# Fitting a nanobody to RsfS

The site on ribosomal silencing factor RsfS from Bacteroidales poses a mixed chemical problem. Greasy leucine and isoleucine side chains lie among lysines and glutamates on a surface of helices and loops. A binder must cover the nonpolar patches while accommodating the charged and polar groups beside them.

Target sequence: MVVKKIENKLSQIMVEIAIKGMQDKKAKDITTIDLRNVEGSLFDYYVICTGNSPSHVDTISEAVDLEIKKSTGINPKKVEGLQNCQWVLLDYFDVIVHVMLEETRDFYKIEQMWKDAPQKHLENIE

Starting nanobody: EVQLVESGGGLVQPGGSLRLSCAASGRTLHIALTGWFRQAPGQEREFVALITKSGSRTDYSDSAKGRFTISRDNAKNTVYLQMNSLKPEDTGVYFCAALEVGETPKEYWGQGTQVTVSS

Here is the predicted structure of the unmutated complex.
């Protein structure tokens, strides 16, 4: 029958670790999107947050990368957007992390694209 | 290749305690997660607890929270499960599992250790 594999836990724990990295650097509007039941999705989760400047976006992105690497030893498959830091994407295979400026996030409306998937909106740490 | 060997199982009365050990050997550098699963007769194997490579994060099933503690000693490549306030419902075979990450993720499983909680 079904054996619960430890691999099924990886994407869930990576989401938690990404959130810690975001919170440690005061990222705003942290949102998770659960894509596991979305037909055609290649990913398990999006984790999205807002930085208030390009340097803040860079700092948050670095914190997420370092926290995941420290905790699990995992490096991202791909990192995009570091040149301008208006939208940094960290690709962890089944988990995609988005660190964005507010205006960039408002323009592309990623959350609206997946409005029918379960979403969790974390309170900001001030 | 990674090999996992569990130990510490046994017979214990309700309310008692046991400490399980999972010793890992081989190429353990890329093991990202290690955890415990259990299987009672006639039941599916269920998640009990996991710990990250560094030990910085843990997760527990609802039935394990508050009674079980997962920990690790990286110098010994060993992961522990301290089980307190044991109940007859905790009876089963406890398996250690580890996840190797990389281009081709791979799971490793031990052979299991029997835990029996009975008067």
């Amino acid at each position: 029958m079904v054996v619960k594999k430890i691999e099924n836990k990886l994407s869930q724990i990576m989401v938690e670790i990404a959130i810690k990295g975001m919170q440690d650097k005061k990222a705003k509007d942290i949102t998770t999107i659960d894509l596991r039941n979305v037909e055609g999705s290649l990913f398990d989760y999006y984790v999205i947050c807002t930085g208030n400047s390009p340097s803040h976006v860079d700092t948050i992105s670095e914190a997420v990368d370092l926290e995941i690497k420290k905790s699990t030893g995992i490096n991202p498959k791909k990192v995009e957007g570091l040149q301008n830091c208006q939208w940094v994407l960290l690709d962890y295979f089944d988990v995609i992390v988005h660190v964005m400026l507010e205006e960039t996030r408002d323009f592309y409306k990623i959350e609206q694209m997946w409005k029918d998937a379960p979403q969790k909106h974390l309170e900001n740490i001030e | 290749e990674v090999q996992l060997v569990e130990s510490g199982g046994g017979l214990v009365q309700p309310g008692g305690s046991l400490r399980l050990s999972c010793a890992a050997s081989g190429r353990t550098l890329h093991i990202a997660l290690t955890g415990w699963f259990r299987q009672a007769p006639g039941q599916e194997r269920e998640f009990v607890a996991l710990i990250t490579k560094s030990g910085s994060r843990t997760d527990y099933s609802d039935s394990a929270k508050g009674r079980f503690t997962i920990s690790r000693d990286n110098a010994k490549n060993t992961v522990y499960l301290q089980m307190n306030s044991l109940k007859p419902e905790d009876t089963g075979v406890y398996f250690c599992a580890a996840l190797e990450v990389g281009e081709t993720p791979k799971e490793y499983w031990g052979q299991g250790t029997q835990v029996t909680v009975s008067s």

Residues are numbered sequentially along each chain, not by an antibody scheme. All structures and outcomes here are computed, not measured. Each candidate mutates the nanobody and is compared with the parent sequence, the best design so far.

## Glu107 to Arg

Does binding get worse or better with Glu107 to Arg in CDR3?

Result: Worse, most likely. Glutamate sits near a like charge, target Glu7, but hydrogen-bonds to the backbone of target Ile6 and Glu7. Arginine gives up those bonds for a salt bridge to Glu7, while binder Phe37 and Ala97 each lose a contact. The exchange apparently does not pay here.

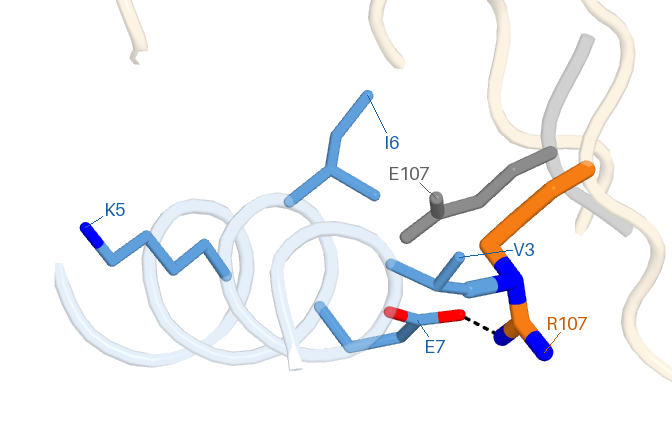
Glu107 to Arg beside target Ile6 and Glu7, with the old side chain gray, the new one orange and target residues blue. Dashes in these pictures mark polar contacts in a single prediction; the discussion ignores those that don't recur across predictions.

## Thr52 to Trp and Ala97 to Pro

Would Thr52 to Trp in CDR2, with Ala97 to Pro in CDR3, hurt binding?

Result: Yes, it is predicted to hurt badly. In the parent, Thr52 hydrogen-bonds to target Ser71 and Ala97 touches target Ile6. The candidate cannot be placed reliably, so its contacts are unknown. Tryptophan's bulk or proline's backbone constraint could be responsible.

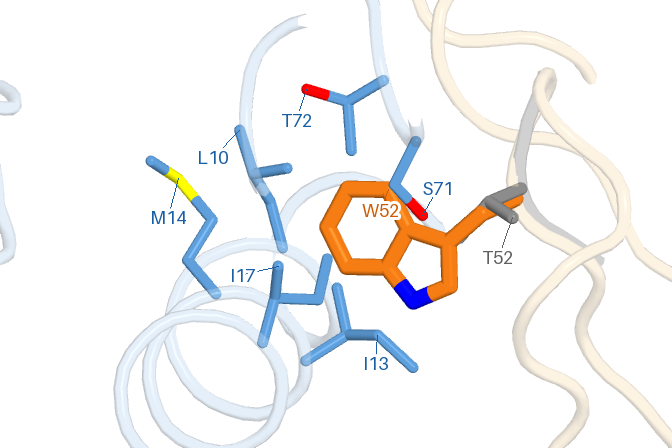
Thr52 to Trp, laid onto the parent's pose near target Ile13, Ser71 and Thr72.

## Pro105 to Met

With Pro105 to Met in CDR3, would you expect a stronger or weaker binder?

Result: Much stronger, by prediction. Proline touches only target Glu7. Methionine keeps that contact and reaches target Leu10 and Phe93, and binder Val101 now meets Phe93 too. A long, flexible, nonpolar chain seems well suited to this hydrophobic patch. This candidate becomes the parent sequence.

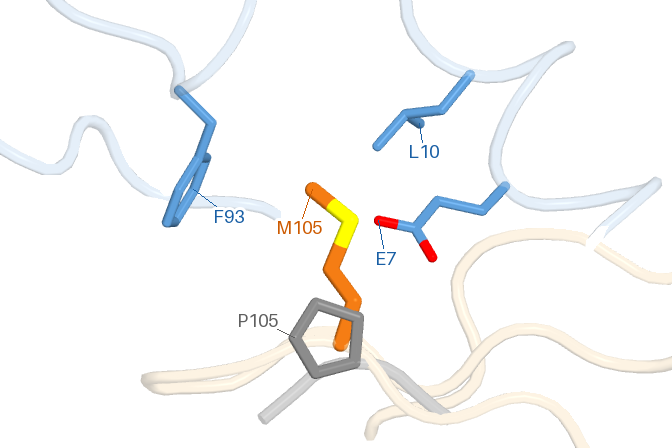
Pro105 to Met beside target Glu7, Leu10 and Phe93.

## Asp59 to Phe and Leu99 to Gly

Does binding survive Asp59 to Phe in CDR2 and Leu99 to Gly in CDR3?

Result: No, predicted binding weakens sharply. Phenylalanine reaches target Ile13, where aspartate had no steady partner. However, leucine rested against target Ile6, Glu7 and Leu10, and glycine only grazes Ile6. Binder Met105 also loses target Phe93. Lost packing is a plausible cause, though neither mutation is tested alone.

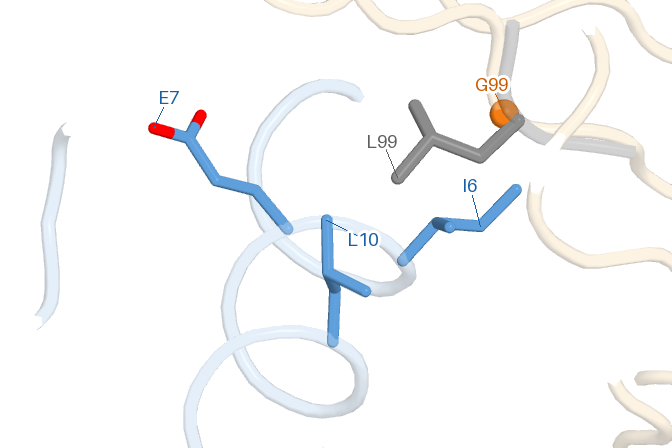
Leu99 to Gly beside target Ile6, Glu7 and Leu10.

## Ser54 to Ala and Ala98 to Asp

How is binding affected by Ser54 to Ala in CDR2 and Ala98 to Asp in CDR3?

Result: Very negatively, in the model. Ala54 keeps serine's backbone hydrogen bond to target Ser71, and position 98 hardly meets target Ile6 either way. Elsewhere, binder Glu107 loses contacts with target Lys4 and Lys5, and binder Trp109 loses Lys5. The mutated residues' own contacts do not explain the drop.

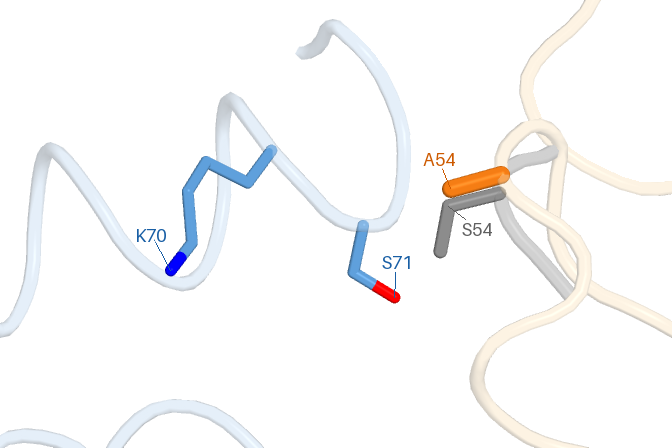
Ser54 to Ala beside target Lys70 and Ser71.

## Glu107 to Arg, with Met105 present

Does Glu107 to Arg make binding worse or better in this parent?

Result: Most likely neither. Arginine again forms the salt bridge to target Glu7. It surrenders hydrogen bonds to the backbone of target Lys5, Ile6 and Glu7, but makes one to target Val3. Gains and losses appear to balance in this background, and the parent stays.

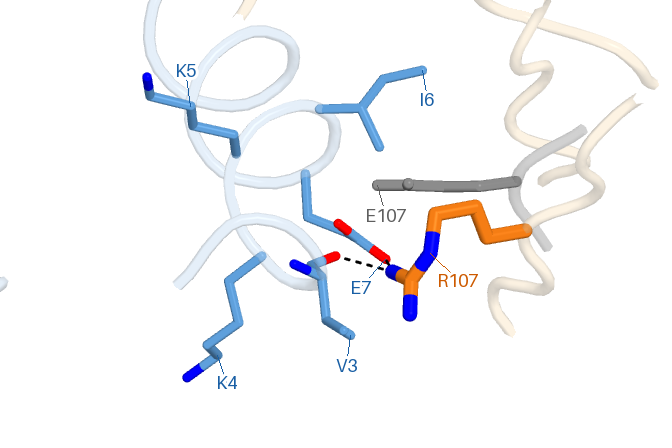
Glu107 to Arg beside target Val3, Lys5, Ile6 and Glu7.

## Val101 to Trp

Would Val101 to Trp in CDR3 hurt how the nanobody sticks?

Result: Yes, a large loss is predicted. Tryptophan keeps valine's contacts with target Ile74 and Phe93 and adds Leu10, but binder Met105 loses both Leu10 and Phe93. The large ring probably crowds out its neighbor. A new salt bridge from binder Glu44 to target Lys4 does not compensate.

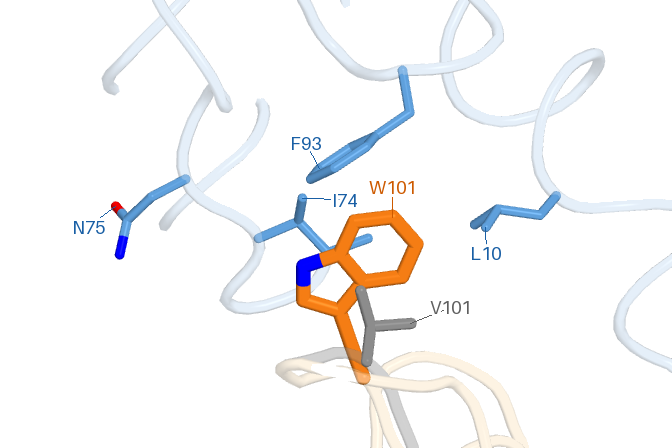
Val101 to Trp beside target Leu10, Ile74 and Phe93.

## Leu33 to Ala and Met105 to Pro

Would Leu33 to Ala in CDR1, with Met105 to Pro, give a stronger or weaker binder?

Result: Much weaker, by prediction. Alanine keeps leucine's contact with target Leu10 but loses Ile6. Proline retains only target Glu7, releasing Leu10 and Phe93. Undoing the earlier methionine gain probably contributes, so this pair says little about alanine itself.

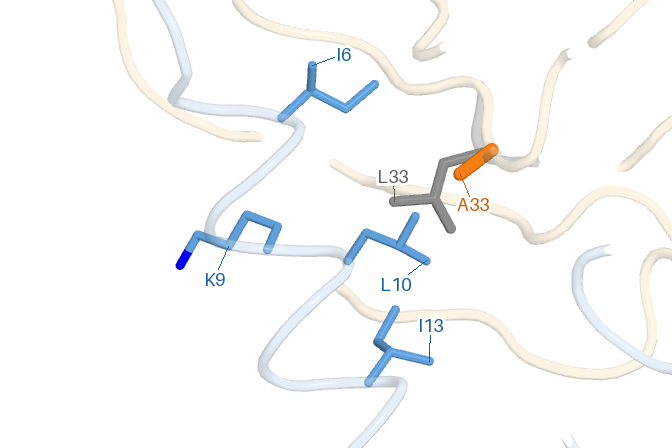
Leu33 to Ala beside target Ile6 and Leu10.

## Thr52 to Val

Does binding survive Thr52 to Val intact?

Result: Yes, it is expected to be about unchanged. Valine has threonine's shape without the hydroxyl, and trades the hydrogen bond to target Ser71 for packing against Ser71 and Thr72. Binder Ser56 also loses its bond to Ser71. Size may matter more than polarity here. The parent keeps threonine.

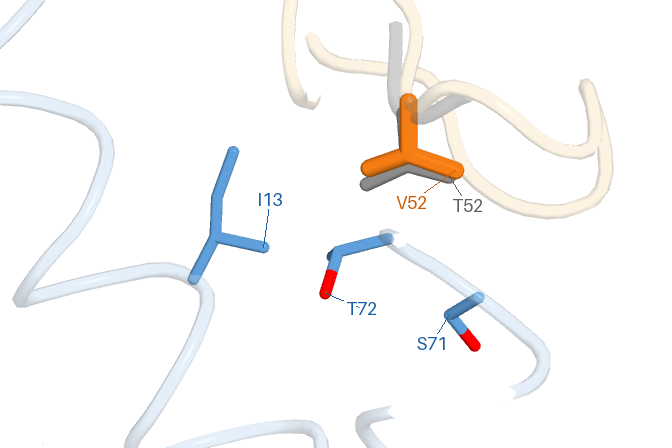
Thr52 to Val beside target Ile13, Ser71 and Thr72.

## Ser54 to Leu and Asp59 to Ser

How do Ser54 to Leu and Asp59 to Ser, both in CDR2, affect binding?

Result: Negatively, by a wide predicted margin. Leucine keeps the backbone bond to target Ser71 but packs against target Lys70 instead. Position 59 has no steady partner before or after, and binder Leu50 loses target Ile13. These modest shifts leave the cause unclear.

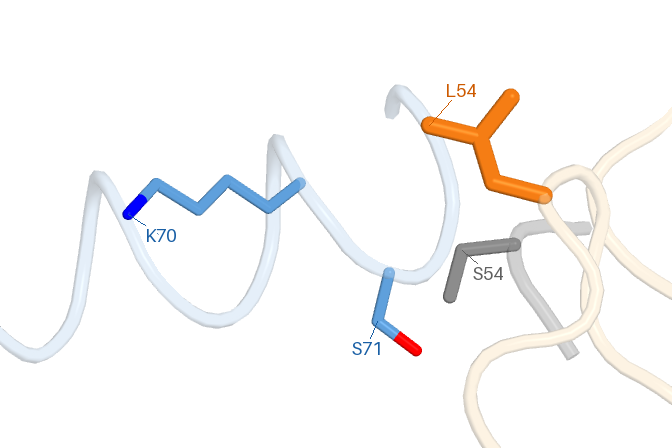
Ser54 to Leu beside target Lys70 and Ser71.

## Ala32 to Gln

Does binding get worse or better with Ala32 to Gln in CDR1?

Result: Much worse, most likely. Alanine nestles against target Thr72 and Ile74, whereas glutamine meets Gly73 and Ile74. Binder Lys53 loses both its backbone bond to target Ser71 and its Thr72 contact. The longer side chain seems to disturb how CDR2 sits.

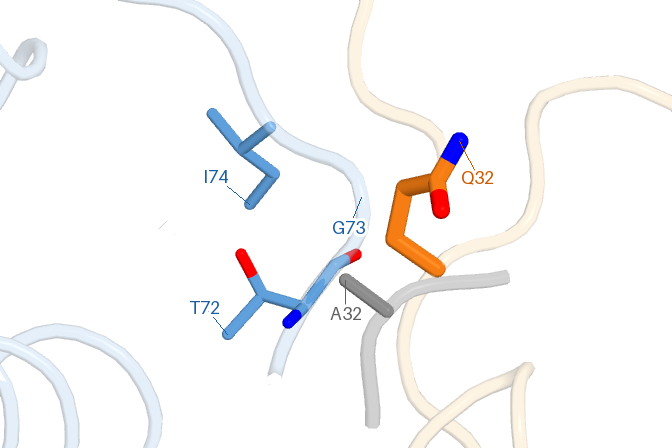
Ala32 to Gln beside target Thr72, Gly73 and Ile74.

## Leu50 to Gln

Would Leu50 to Gln in CDR2 hurt binding?

Result: Yes, it is predicted to hurt. Leucine touches target Lys9 and Ile13, and glutamine keeps only Lys9. Binder Thr52 and Arg57 pick up Ile13, but binder Glu107 and Trp109 lose contacts. A polar amide probably suits this greasy spot less well.

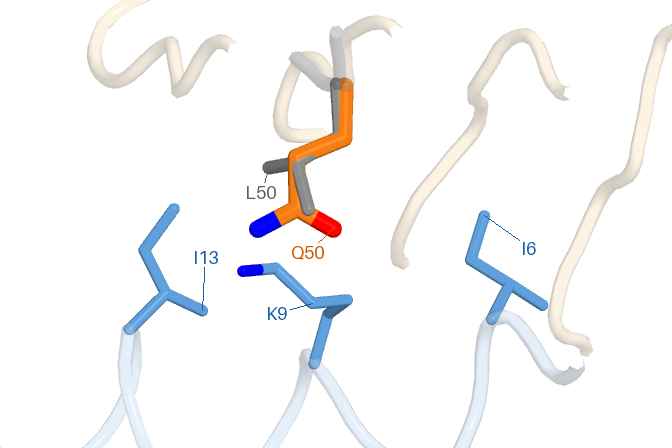
Leu50 to Gln beside target Ile6, Lys9 and Ile13.

## Leu33 to Ala and Glu107 to Arg

With Leu33 to Ala and Glu107 to Arg together, would you expect a stronger or weaker binder?

Result: Stronger, by prediction. Ala33 keeps target Leu10 and releases Ile6, which binder Leu50 now reaches. Arg107 again trades backbone bonds for the salt bridge to target Glu7. Binder Thr52 gains a bond to the backbone of target Ser71, although binder Met105 loses Leu10.

Arginine alone made little difference to this parent, so alanine appears to help in its company, perhaps by letting the surfaces settle differently. Both mutations enter the parent sequence.

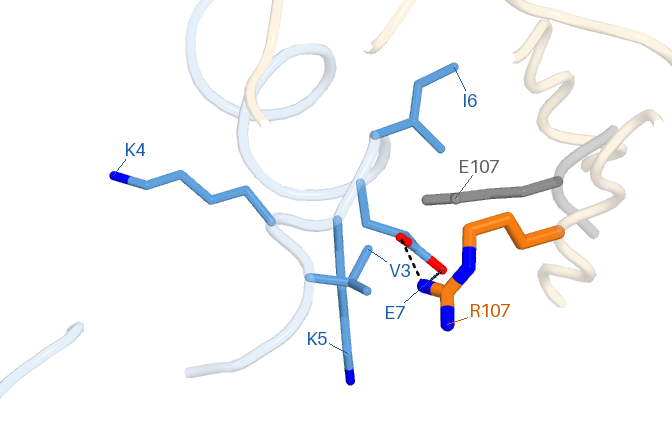
Glu107 to Arg beside target Lys5, Ile6 and Glu7.

## Leu50 to Tyr and Asp59 to Tyr

Does binding survive Leu50 to Tyr with Asp59 to Tyr?

Result: No, it weakens greatly in the model. In the parent, Leu50 rests on target Ile6, while Asp59 only brushes target Lys9 and Ile13. No trustworthy arrangement emerges for the candidate. The rings may be too bulky against this helix, but neither can be singled out.

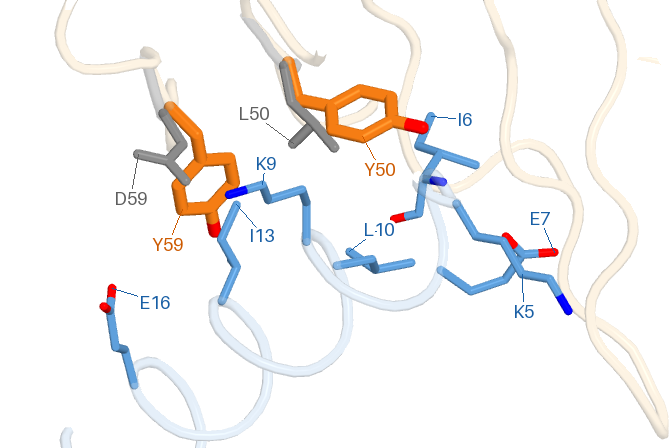
Leu50 to Tyr and Asp59 to Tyr, laid onto the parent's pose near target Ile6, Lys9 and Ile13.

## Lys53 to Arg and Met105 to Pro

How is binding affected by Lys53 to Arg in CDR2 and Met105 to Pro?

Result: Very negatively, by prediction. Arginine keeps lysine's contact with target Thr72 but loses the backbone bond to Ser71. Proline makes no steady contact, where methionine touched target Glu7 and Phe93. Both losses may contribute.

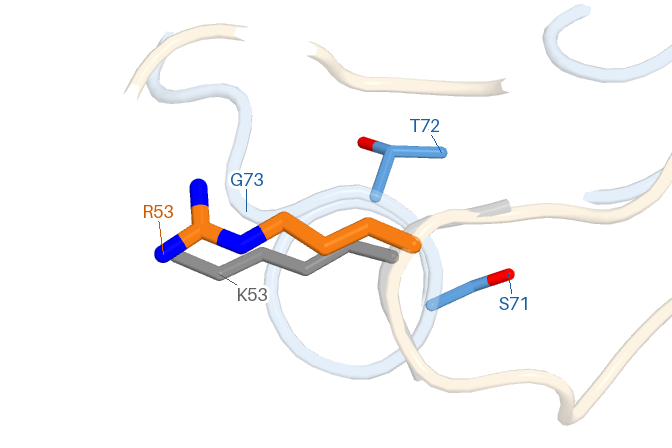
Lys53 to Arg beside target Ser71, Thr72 and Gly73.

## What this target wants

The best design carries Leu33 to Ala, Pro105 to Met and Glu107 to Arg. It is predicted to bind far better than the starting nanobody, with a confidently modelled interface.

Final sequence: EVQLVESGGGLVQPGGSLRLSCAASGRTLHIAATGWFRQAPGQEREFVALITKSGSRTDYSDSAKGRFTISRDNAKNTVYLQMNSLKPEDTGVYFCAALEVGETMKRYWGQGTQVTVSS

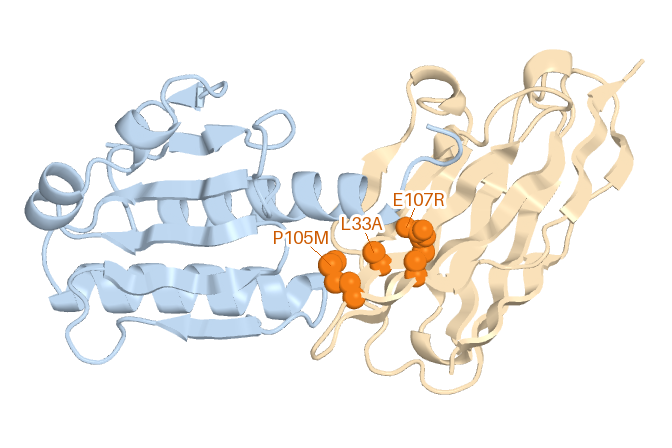
The final complex, with the target pale blue, the binder pale orange and side chains that differ from the start as orange spheres.

The predictions favor medium-sized nonpolar side chains over target Ile6, Leu10, Ile74 and Phe93, supplied by binder Leu50, Leu99, Val101 and Met105. Methionine at 105 has the clearest support.

Around target Ser71 and Thr72, they favor a small residue at binder position 32 and threonine or valine at 52, with the backbone bonds from 53 and 54 preserved. Binder Arg57 pairs with target Glu16, though it is never varied. Arg107 pairs with target Glu7, but improves the prediction only alongside Ala33.

The predictions argue against tryptophan at binder position 101, glutamine at 32 or 50, and proline at 105. Paired mutations also cast doubt on glycine at 99 and aromatic rings at 50, 52 or 59. Above all, they favor new contacts that leave neighboring ones in place.